# Fitting a nanobody to the surface of ParE

A protein surface that mixes charged and hydrophobic side chains poses a chemical problem. Covering the hydrophobic groups pays, but stripping water from the charges beside them costs energy unless the binder supplies partners. Here that surface belonged to the plasmid stabilization system protein ParE, from Myxococcia.

The target sequence was: MIHLELHPGAAQEVDAIIDWYEDQREGLGAEFLAQLRRDLQSITENPRTNPPWPGARTRALDVRRFIMERFPFVLPYVMREDLVVVLAIAHVRRRPGYWLERAKPPRRR

The starting nanobody was: QVQLVESGGGSVQAGGSLRLSCAASGQLDSNYTVGWFRQAPGKEREGVAALSIRLGLTYYADSVKGRFTVSLDNAKNTVYLQMNSLKPEDTALYYCAAYNSSTVSISLGLKYDYWGQGTQVTVSA

Folding the sequences together gives this model.
């Protein structure tokens, strides 16, 4: 059974992006959220089919990428057993890999 | 602080439908995830479905996918579990549970903070 989490930084980015699109046009943030929901579902259904994120550090961490439909964002994520952790909702114009520290495993308890 | 009360359980023949309700006495803000769990006699409790309020994301165990639907009515502060095409193996005590976190999570394996008392669902062949 595949589970999904958004890293807290990714969750904050979702909120910020929705607010930004609503400022541009009423309802556009809702459209973004609907698309994000579909894309997150697609990741959980086939988490191992998406291509790796290029680069030595990201490949060492086994980071994969999903390109959002319709909106200019990429979703870097990692897998831990049956858990998908989405690291960011990264705008294509931001510096790639700003989210790399989020790929660290959770602290042991 | 959130208190959860399940209702809508009962007896139904195989192929039938039931809708369970999970009414919350406190406010379920966007940071809550609500999960439905069930426990049959002699078995471990298992996760059934979850809903992230922030994203409206839903997640279902493979055994119920396509038959069960989780939803939220914000005005009534109530989460529903619509159960269709019920089977005898769905017979169990059903619980709703909630947790609040800055992390948006649809994980049925996390420790949920608040639990209801449960409502019995019995499906006869």
């Amino acid at each position: 059974m595949i589970h999904l989490e958004l890293h807290p930084g990714a969750a904050q980015e979702v909120d910020a992006i929705i607010d930004w699109y609503e400022d541009q046009r009423e309802g556009l943030g809702a459209e973004f959220l609907a698309q994000l929901r579909r894309d997150l579902q697609s990741i959980t259904e086939n988490p191992r089919t998406n291509p790796p994120w290029p680069g030595a550090r990201t490949r060492a961490l086994d980071v994969r990428r999903f390109i959002m439909e319709r909106f200019p964002f990429v979703l870097p994520y990692v897998m831990r057993e049956d858990l998908v952790v989405v690291l960011a909702i990264a705008h294509v114009r931001r510096r790639p890999g700003y989210w790399l520290e989020r790929a660290k495993p959770p602290r042991r308890r | 602080q959130v208190q959860l009360v399940e209702s809508g359980g009962g007896s139904v023949q195989a192929g039938g439908s039931l809708r369970l309700s999970c009414a919350a006495s406190g406010q379920l803000d966007s940071n809550y995830t609500v999960g439905w769990f069930r426990q049959a006699p002699g078995k471990e409790r298992e996760g059934v479905a979850a809903l992230s309020i922030r994203l409206g994301l839903t997640y279902y165990a493979d055994s119920v996918k396509g038959r069960f639907t989780v939803s939220l009515d914000n005005a009534k502060n109530t989460v529903y579990l619509q159960m269709n095409s019920l089977k005898p193996e769905d017979t169990a005590l059903y619980y709703c549970a909630a947790y609040n976190s800055s992390t948006v999570s649809i994980s049925l394996g996390l420790k949920y903070d608040y639990w209801g008392q449960g409502t019995q669902v019995t499906v006869s062949a």

Every structure and every shift in binding came from computation, not from measurement. Each variant was built on the best design so far, the incumbent, and compared with it. All substitutions were in the nanobody, and residues were numbered sequentially along each chain, without an antibody scheme.

## 1. Thr103Val + Leu110Tyr

The first variant changed Thr103 and Leu110 in CDR3, the third binding loop. The starting nanobody had no reliable placement on ParE, so neither residue had known partners. The pair was computed to be unfavorable, and the variant could not be placed either.

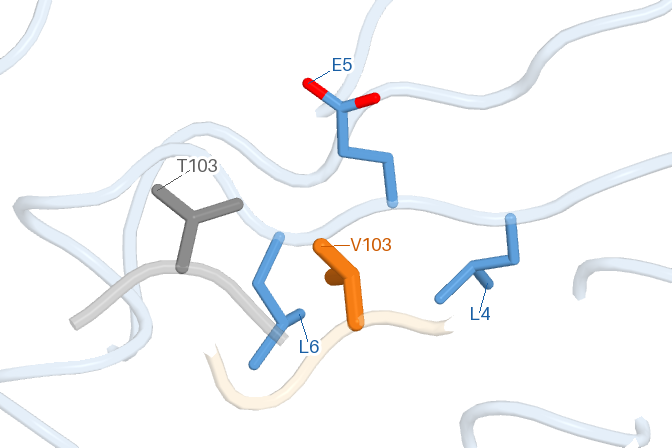
Thr103Val near target Leu4, Glu5 and Leu6, with the old binder laid onto the new pose, the old side chain gray, the new one orange and target residues blue. In every panel, a dashed line is a polar contact in that particular model; a bond that most other predictions lack is treated as absent in the text.

## 2. Ser105Phe

A large aromatic ring replaced the small, polar Ser105 of CDR3. Computed binding stayed about level. The binding geometry remained uncertain, and the serine was kept.

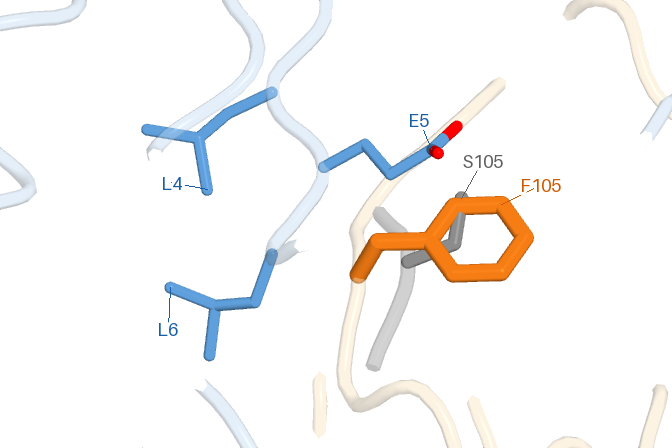
Ser105Phe with target Leu4, Glu5 and Leu6.

## 3. Arg54Phe + Ser102Ala

This pair removed a positive charge from CDR2 and a hydroxyl from CDR3. It was predicted to weaken binding. With no dependable structure, the loss could not be traced to either substitution.

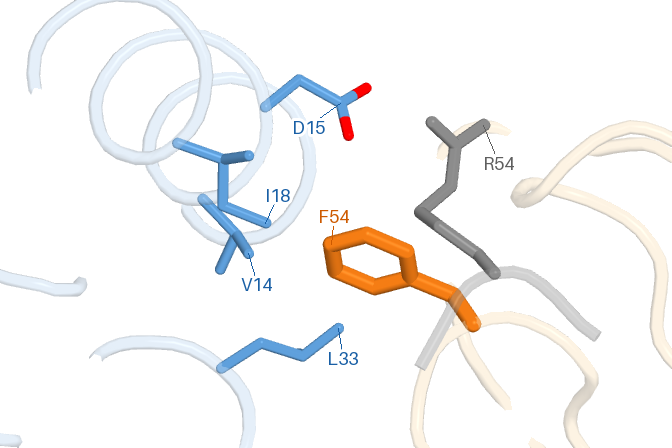
Arg54Phe with target Val14, Asp15, Ile18 and Leu33.

## 4. Tyr59Lys + Ser107Met

In CDR2, aromatic Tyr59 became a flexible lysine, while Ser107 in CDR3 grew into methionine. Computed binding went down, and no trustworthy contacts emerged to explain why.

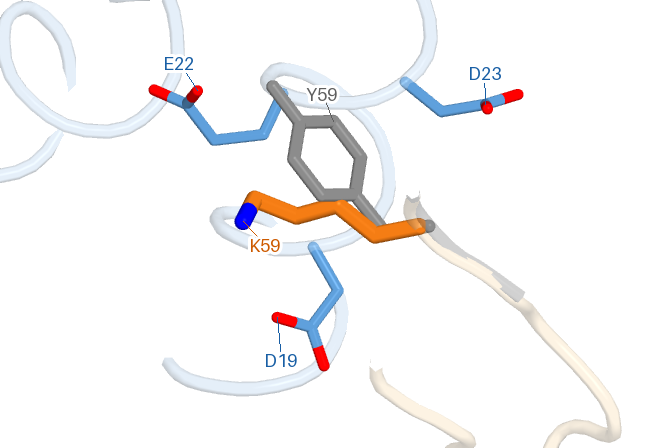
Tyr59Lys with target Asp19, Glu22 and Asp23, the old binder laid onto the new pose.

## 5. Val104Met

Val104 in CDR3 was exchanged for the longer, unbranched methionine. The substitution was computed to be unfavorable. Valine's preference for an extended backbone may have mattered, although neither complex was defined well enough to tell.

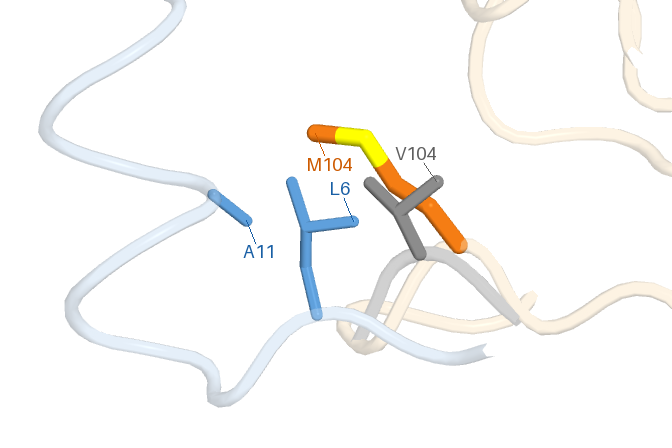
Val104Met with target Leu6 and Ala11.

## 6. Thr58Ala + Thr103Phe

Thr58 in CDR2 shrank to alanine, and Thr103 in CDR3 expanded to phenylalanine. Together they were predicted to weaken binding. The interface was still unresolved, and the starting sequence remained the incumbent.

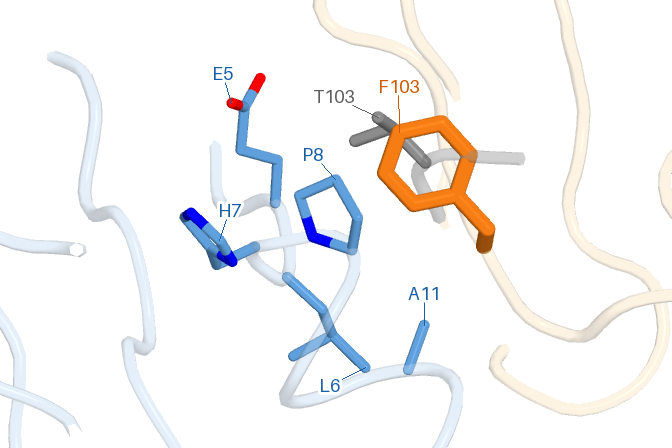
Thr103Phe with target Glu5, Leu6, His7, Pro8 and Ala11.

## 7. Arg54Asn + Ser105Ala

Arg54 became a shorter, neutral amide, and Ser105 gave up its hydroxyl. Computed binding fell, for reasons the uncertain structures could not reveal.

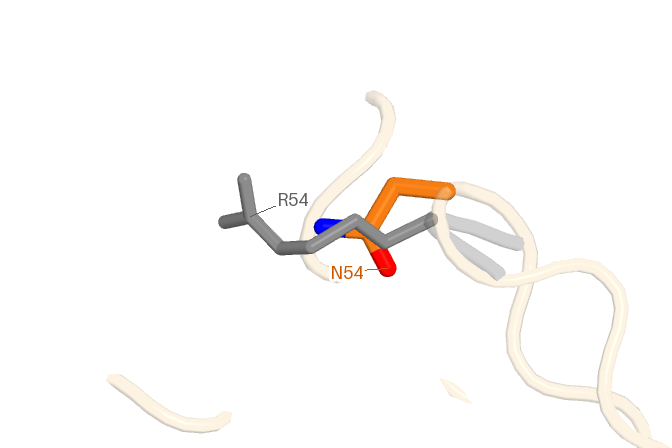
Arg54Asn, the old binder laid onto the new pose, with no target residue near enough to draw.

## 8. Thr103Ser + Ser105Arg

Thr103 shed a methyl group, and Ser105 became a long, positively charged arginine. Neither had any established contact beforehand. The pair was predicted to strengthen binding and became the incumbent.

The nanobody now had a credible position on ParE. Ser103 lay against target Glu5 and Pro8, while Arg105 rested on that same glutamate and formed a salt bridge with it. Charge pairing plausibly helped anchor the loop, though the two substitutions were not tested separately.

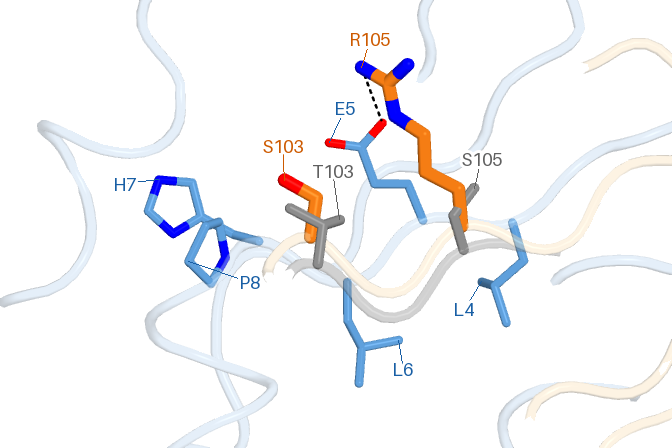
Thr103Ser + Ser105Arg with the target stretch from Leu4 to Pro8.

## 9. Arg54Trp + Leu55Ile

Both substitutions fell in CDR2. Arg54 had touched target Ala11 and paired with target Asp15. Leu55 had nestled against target Leu6 and Leu40, its backbone hydrogen-bonded to target Arg37.

The variant was computed to be unfavorable, and its placement became unreliable. Tryptophan could not supply the charge, and isoleucine, branching closer to the backbone, may have fitted the target's leucines less well.

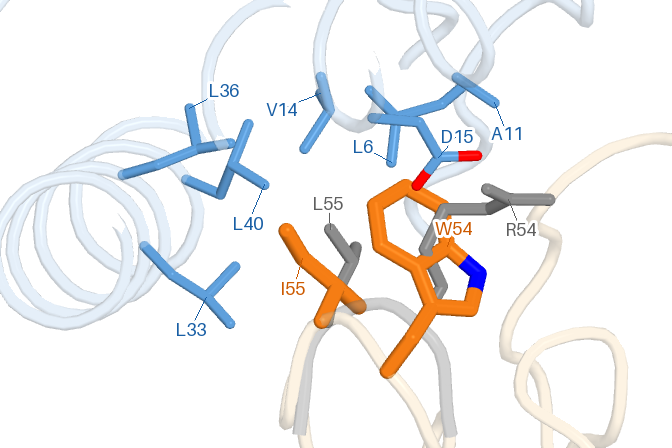
Arg54Trp + Leu55Ile with target residues including Leu6, Ala11, Asp15 and Leu40.

## 10. Arg54Lys

Here lysine alone replaced the arginine that met target Ala11 and Asp15. Computed binding went up, and Lys54 was carried forward.

It preserved both the packing and the salt bridge, so the contacts did not explain the gain. Perhaps the compact ammonium group suited this face of the target helix better than arginine's broad guanidinium.

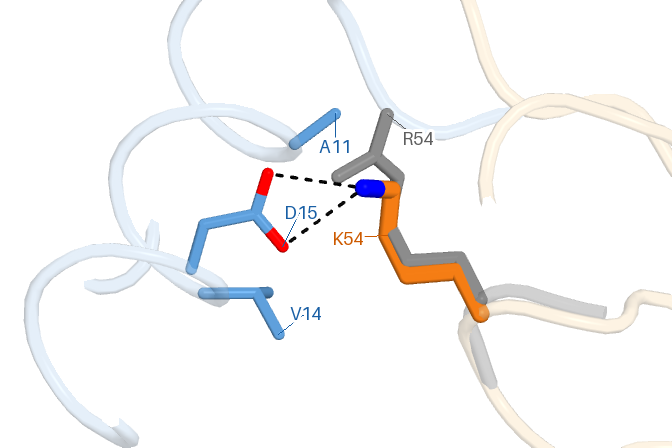
Arg54Lys with target Ala11, Val14 and Asp15.

## 11. Lys54Val + Ser102Ala

Valine replaced Lys54, the partner of target Ala11 and Asp15, and alanine replaced Ser102, which had only grazed target Pro8 and Ala11. Computed binding dropped sharply.

The complex no longer had a well-defined arrangement. Loss of the salt bridge was a likely cause, since valine is short and uncharged, but Ser102Ala could have contributed.

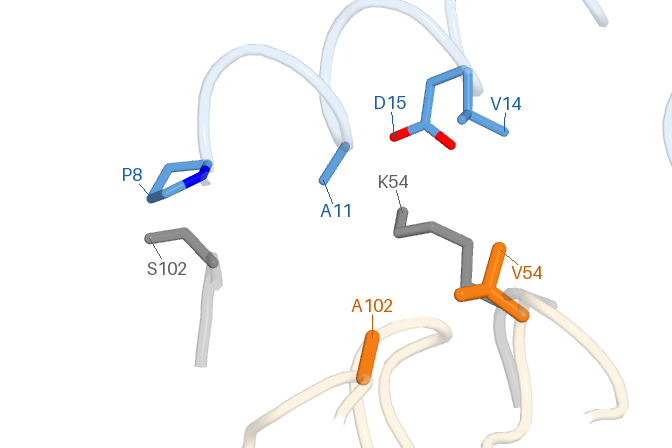
Lys54Val + Ser102Ala with target Pro8, Ala11, Val14 and Asp15.

## 12. Ile53Thr + Gly56Glu + Arg105Val

Of the residues changed here, Ile53 had no consistent partner, Gly56 made a backbone hydrogen bond to target Arg37, and Arg105 paired with target Glu5. The combination was predicted to weaken binding.

Thr53 made no lasting contact, Glu56 merely brushed target Arg37, and Val105 scarcely reached target Leu4 and Glu5. Lys54 also slipped off target Ala11, and Leu55 off target Leu40. The cost probably reflected lost polar bonds and looser packing, and placing an acid near an arginine had produced no replacement salt bridge.

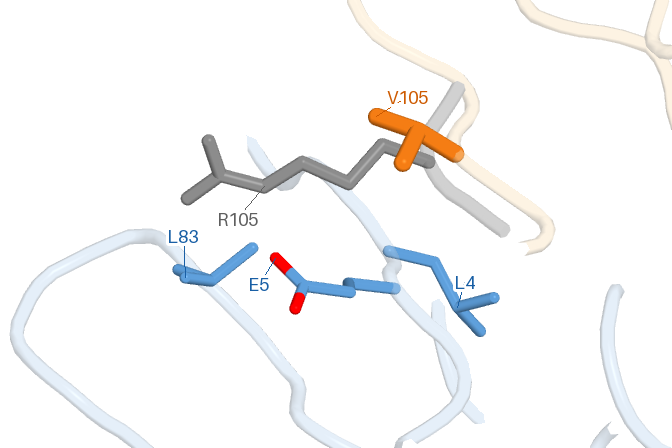
Arg105Val with target Leu4, Glu5 and Leu83.

## 13. Val34Leu + Ser102Asp

Val34 in CDR1, which had no regular contact with ParE, became leucine. Ser102, at the fringe of target Pro8 and Ala11, became aspartate. This variant was computed to be favorable and took over as incumbent.

Leu34 remained outside the interface, while Asp102 settled against target Pro8, and the nanobody's Tyr59 gained a hydrogen bond to the backbone of target Ile2. Aspartate often suits the start of a helix, where that proline sat, but an indirect effect of Leu34 was also possible.

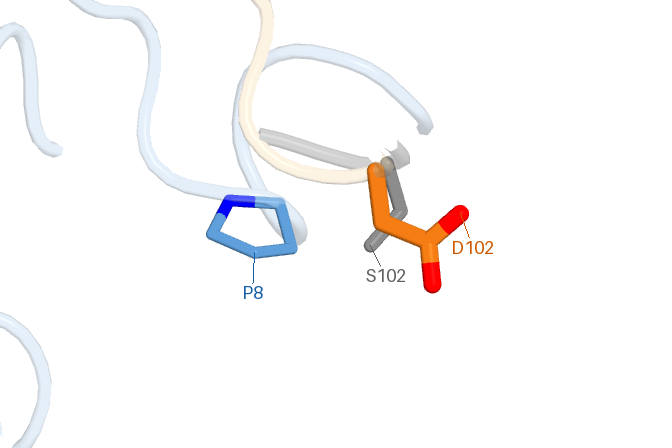
Ser102Asp with target Pro8.

## 14. Gly56Leu + Tyr59Asn

Leucine replaced Gly56, now only lightly touching target Arg37. Asparagine replaced Tyr59, which had leaned on target Met1 and bonded to the backbone of target Ile2. Computed binding went down.

Leu56 just skimmed target Arg37, as Asn59 did target Met1 and His3. Elsewhere, the nanobody's Leu55, Ser103 and Arg105 lost their packing against target Leu40, Glu5 and Leu83, respectively. Asparagine was probably too short to do tyrosine's job, though the added leucine may also have shifted the loop.

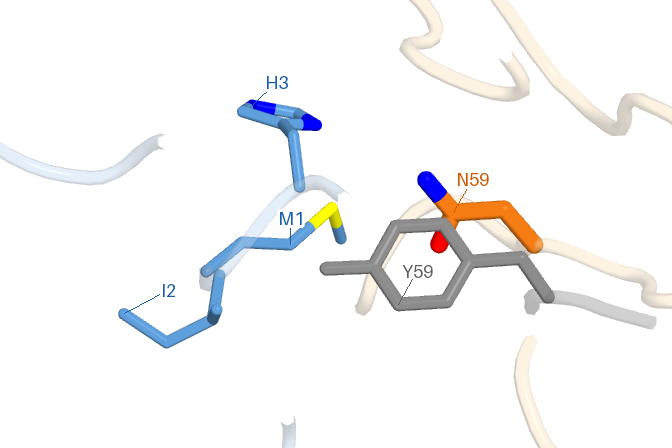
Tyr59Asn with target Met1, Ile2 and His3.

## 15. Thr58Ala

Thr58, a CDR2 residue without a stable target partner, was trimmed to alanine. The substitution was predicted to strengthen binding and was kept.

Ala58 had no partner either, leaving the gain unexplained by contacts. The same substitution had been part of unfavorable variant 6, so its companion there, or the earlier background, may have hidden its value.

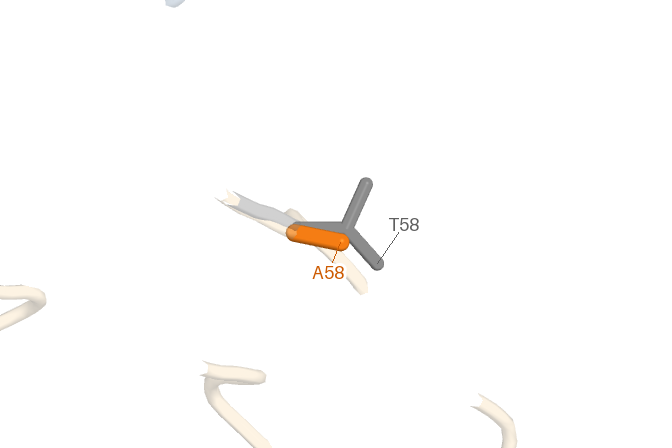
Thr58Ala, with no target residue close enough to draw.

## 16. Asn31Arg + Gly56Arg + Lys111Asp

This variant altered charge in all three loops. Asn31 and Lys111 had no persistent target contacts, while the backbone of Gly56 was again bonded to target Arg37. Computed binding was essentially unchanged, and the incumbent stayed.

Arg31 and Asp111 did not engage ParE. Arg56 traded the backbone bond for packing against target Leu33, and Tyr59 gained packing and a hydrogen bond with target Thr44, but Lys54 lost contact with target Val14. The gains and losses may have cancelled.

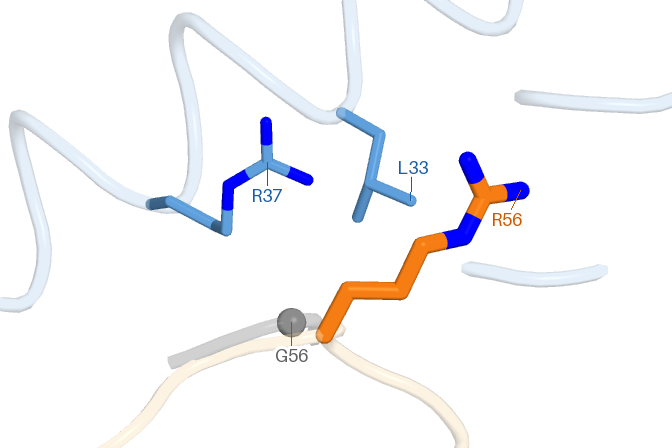
Gly56Arg with target Leu33 and Arg37.

## 17. Lys54His + Asp102Trp

Histidine replaced Lys54, which had stretched across target Ala11 and Val14 to pair with Asp15. Tryptophan replaced Asp102 beside target Pro8. The pair was computed to be strongly unfavorable.

The nanobody could no longer be placed with confidence. Histidine, shorter and mostly neutral, was unlikely to sustain the salt bridge, and tryptophan may have crowded the proline.

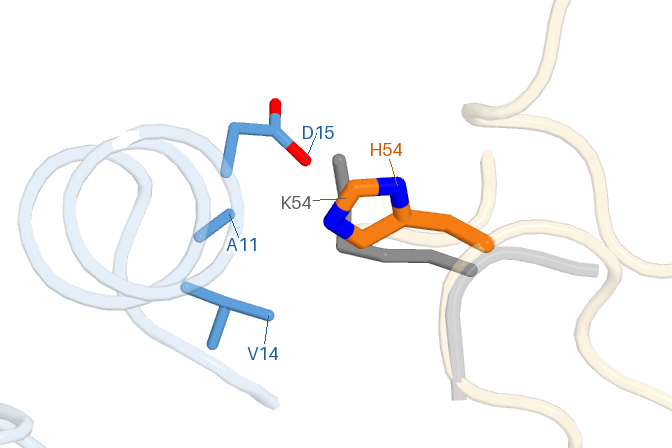
Lys54His with target Ala11, Val14 and Asp15, the variant laid onto the earlier design's pose.

## 18. Ile53Val + Gly56Arg + Lys111Asp

Gly56Arg and Lys111Asp returned, this time with Ile53Val. Of the old residues, only Gly56 had steadily engaged ParE, through its backbone bond to target Arg37. Computed binding went up, and all three were retained.

Val53 and Asp111 found no lasting partners, and Arg56 made only glancing contact with target Arg37. However, the unchanged Leu57 now pressed against target Leu40, suggesting that CDR2 had settled differently. The contrast with variant 16 could have come from adding Ile53Val or from omitting Asn31Arg.

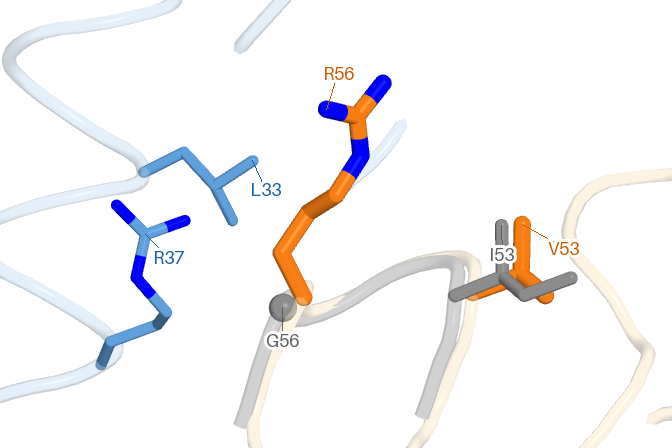
Ile53Val + Gly56Arg with target Leu33 and Arg37.

## The resulting design and what ParE asked of it

Variant 18 was the best design overall, with a confidently modelled interface and far better predicted binding than the start. It carried Val34Leu + Ile53Val + Arg54Lys + Gly56Arg + Thr58Ala + Ser102Asp + Thr103Ser + Ser105Arg + Lys111Asp.

Its sequence was: QVQLVESGGGSVQAGGSLRLSCAASGQLDSNYTLGWFRQAPGKEREGVAALSVKLRLAYYADSVKGRFTVSLDNAKNTVYLQMNSLKPEDTALYYCAAYNSDSVRISLGLDYDYWGQGTQVTVSA

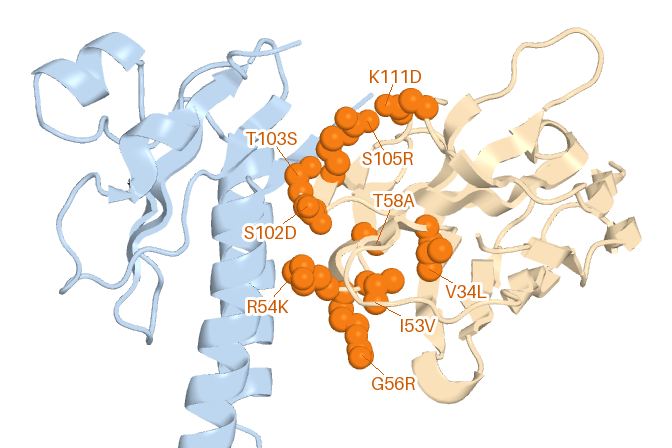
The whole final complex, with the target pale blue, the nanobody pale orange and side chains that differ from the start as orange spheres.

The predictions favored a CDR3 that ran alongside the target's first strand, with Val104 and Ile106 making backbone-to-backbone hydrogen bonds to target Leu6 and Leu4. Small polar side chains, Asp102 and Ser103, fitted beside target Pro8. Arg105 lay against target Glu5, although their earlier salt bridge was absent from the final model.

In CDR2, the predictions favored a positive charge at position 54, preferably lysine, crossing target Ala11 and Val14 to reach Asp15. Leucines at 55 and 57 covered the hydrophobic patch formed by target Leu6 and Leu40. Tyr59 offered a ring for packing against target Leu4 and a hydroxyl suited to target Thr44.

The models argued against neutral replacements at 54, a short side chain at 59, bulky aromatics at 102 or 103, methionine at 104 and valine at 105. Only the methionine was tested alone, so the other warnings remained inferences. Overall, predicted binding was best when a paired backbone and hydrophobic packing were joined by a well-placed positive charge.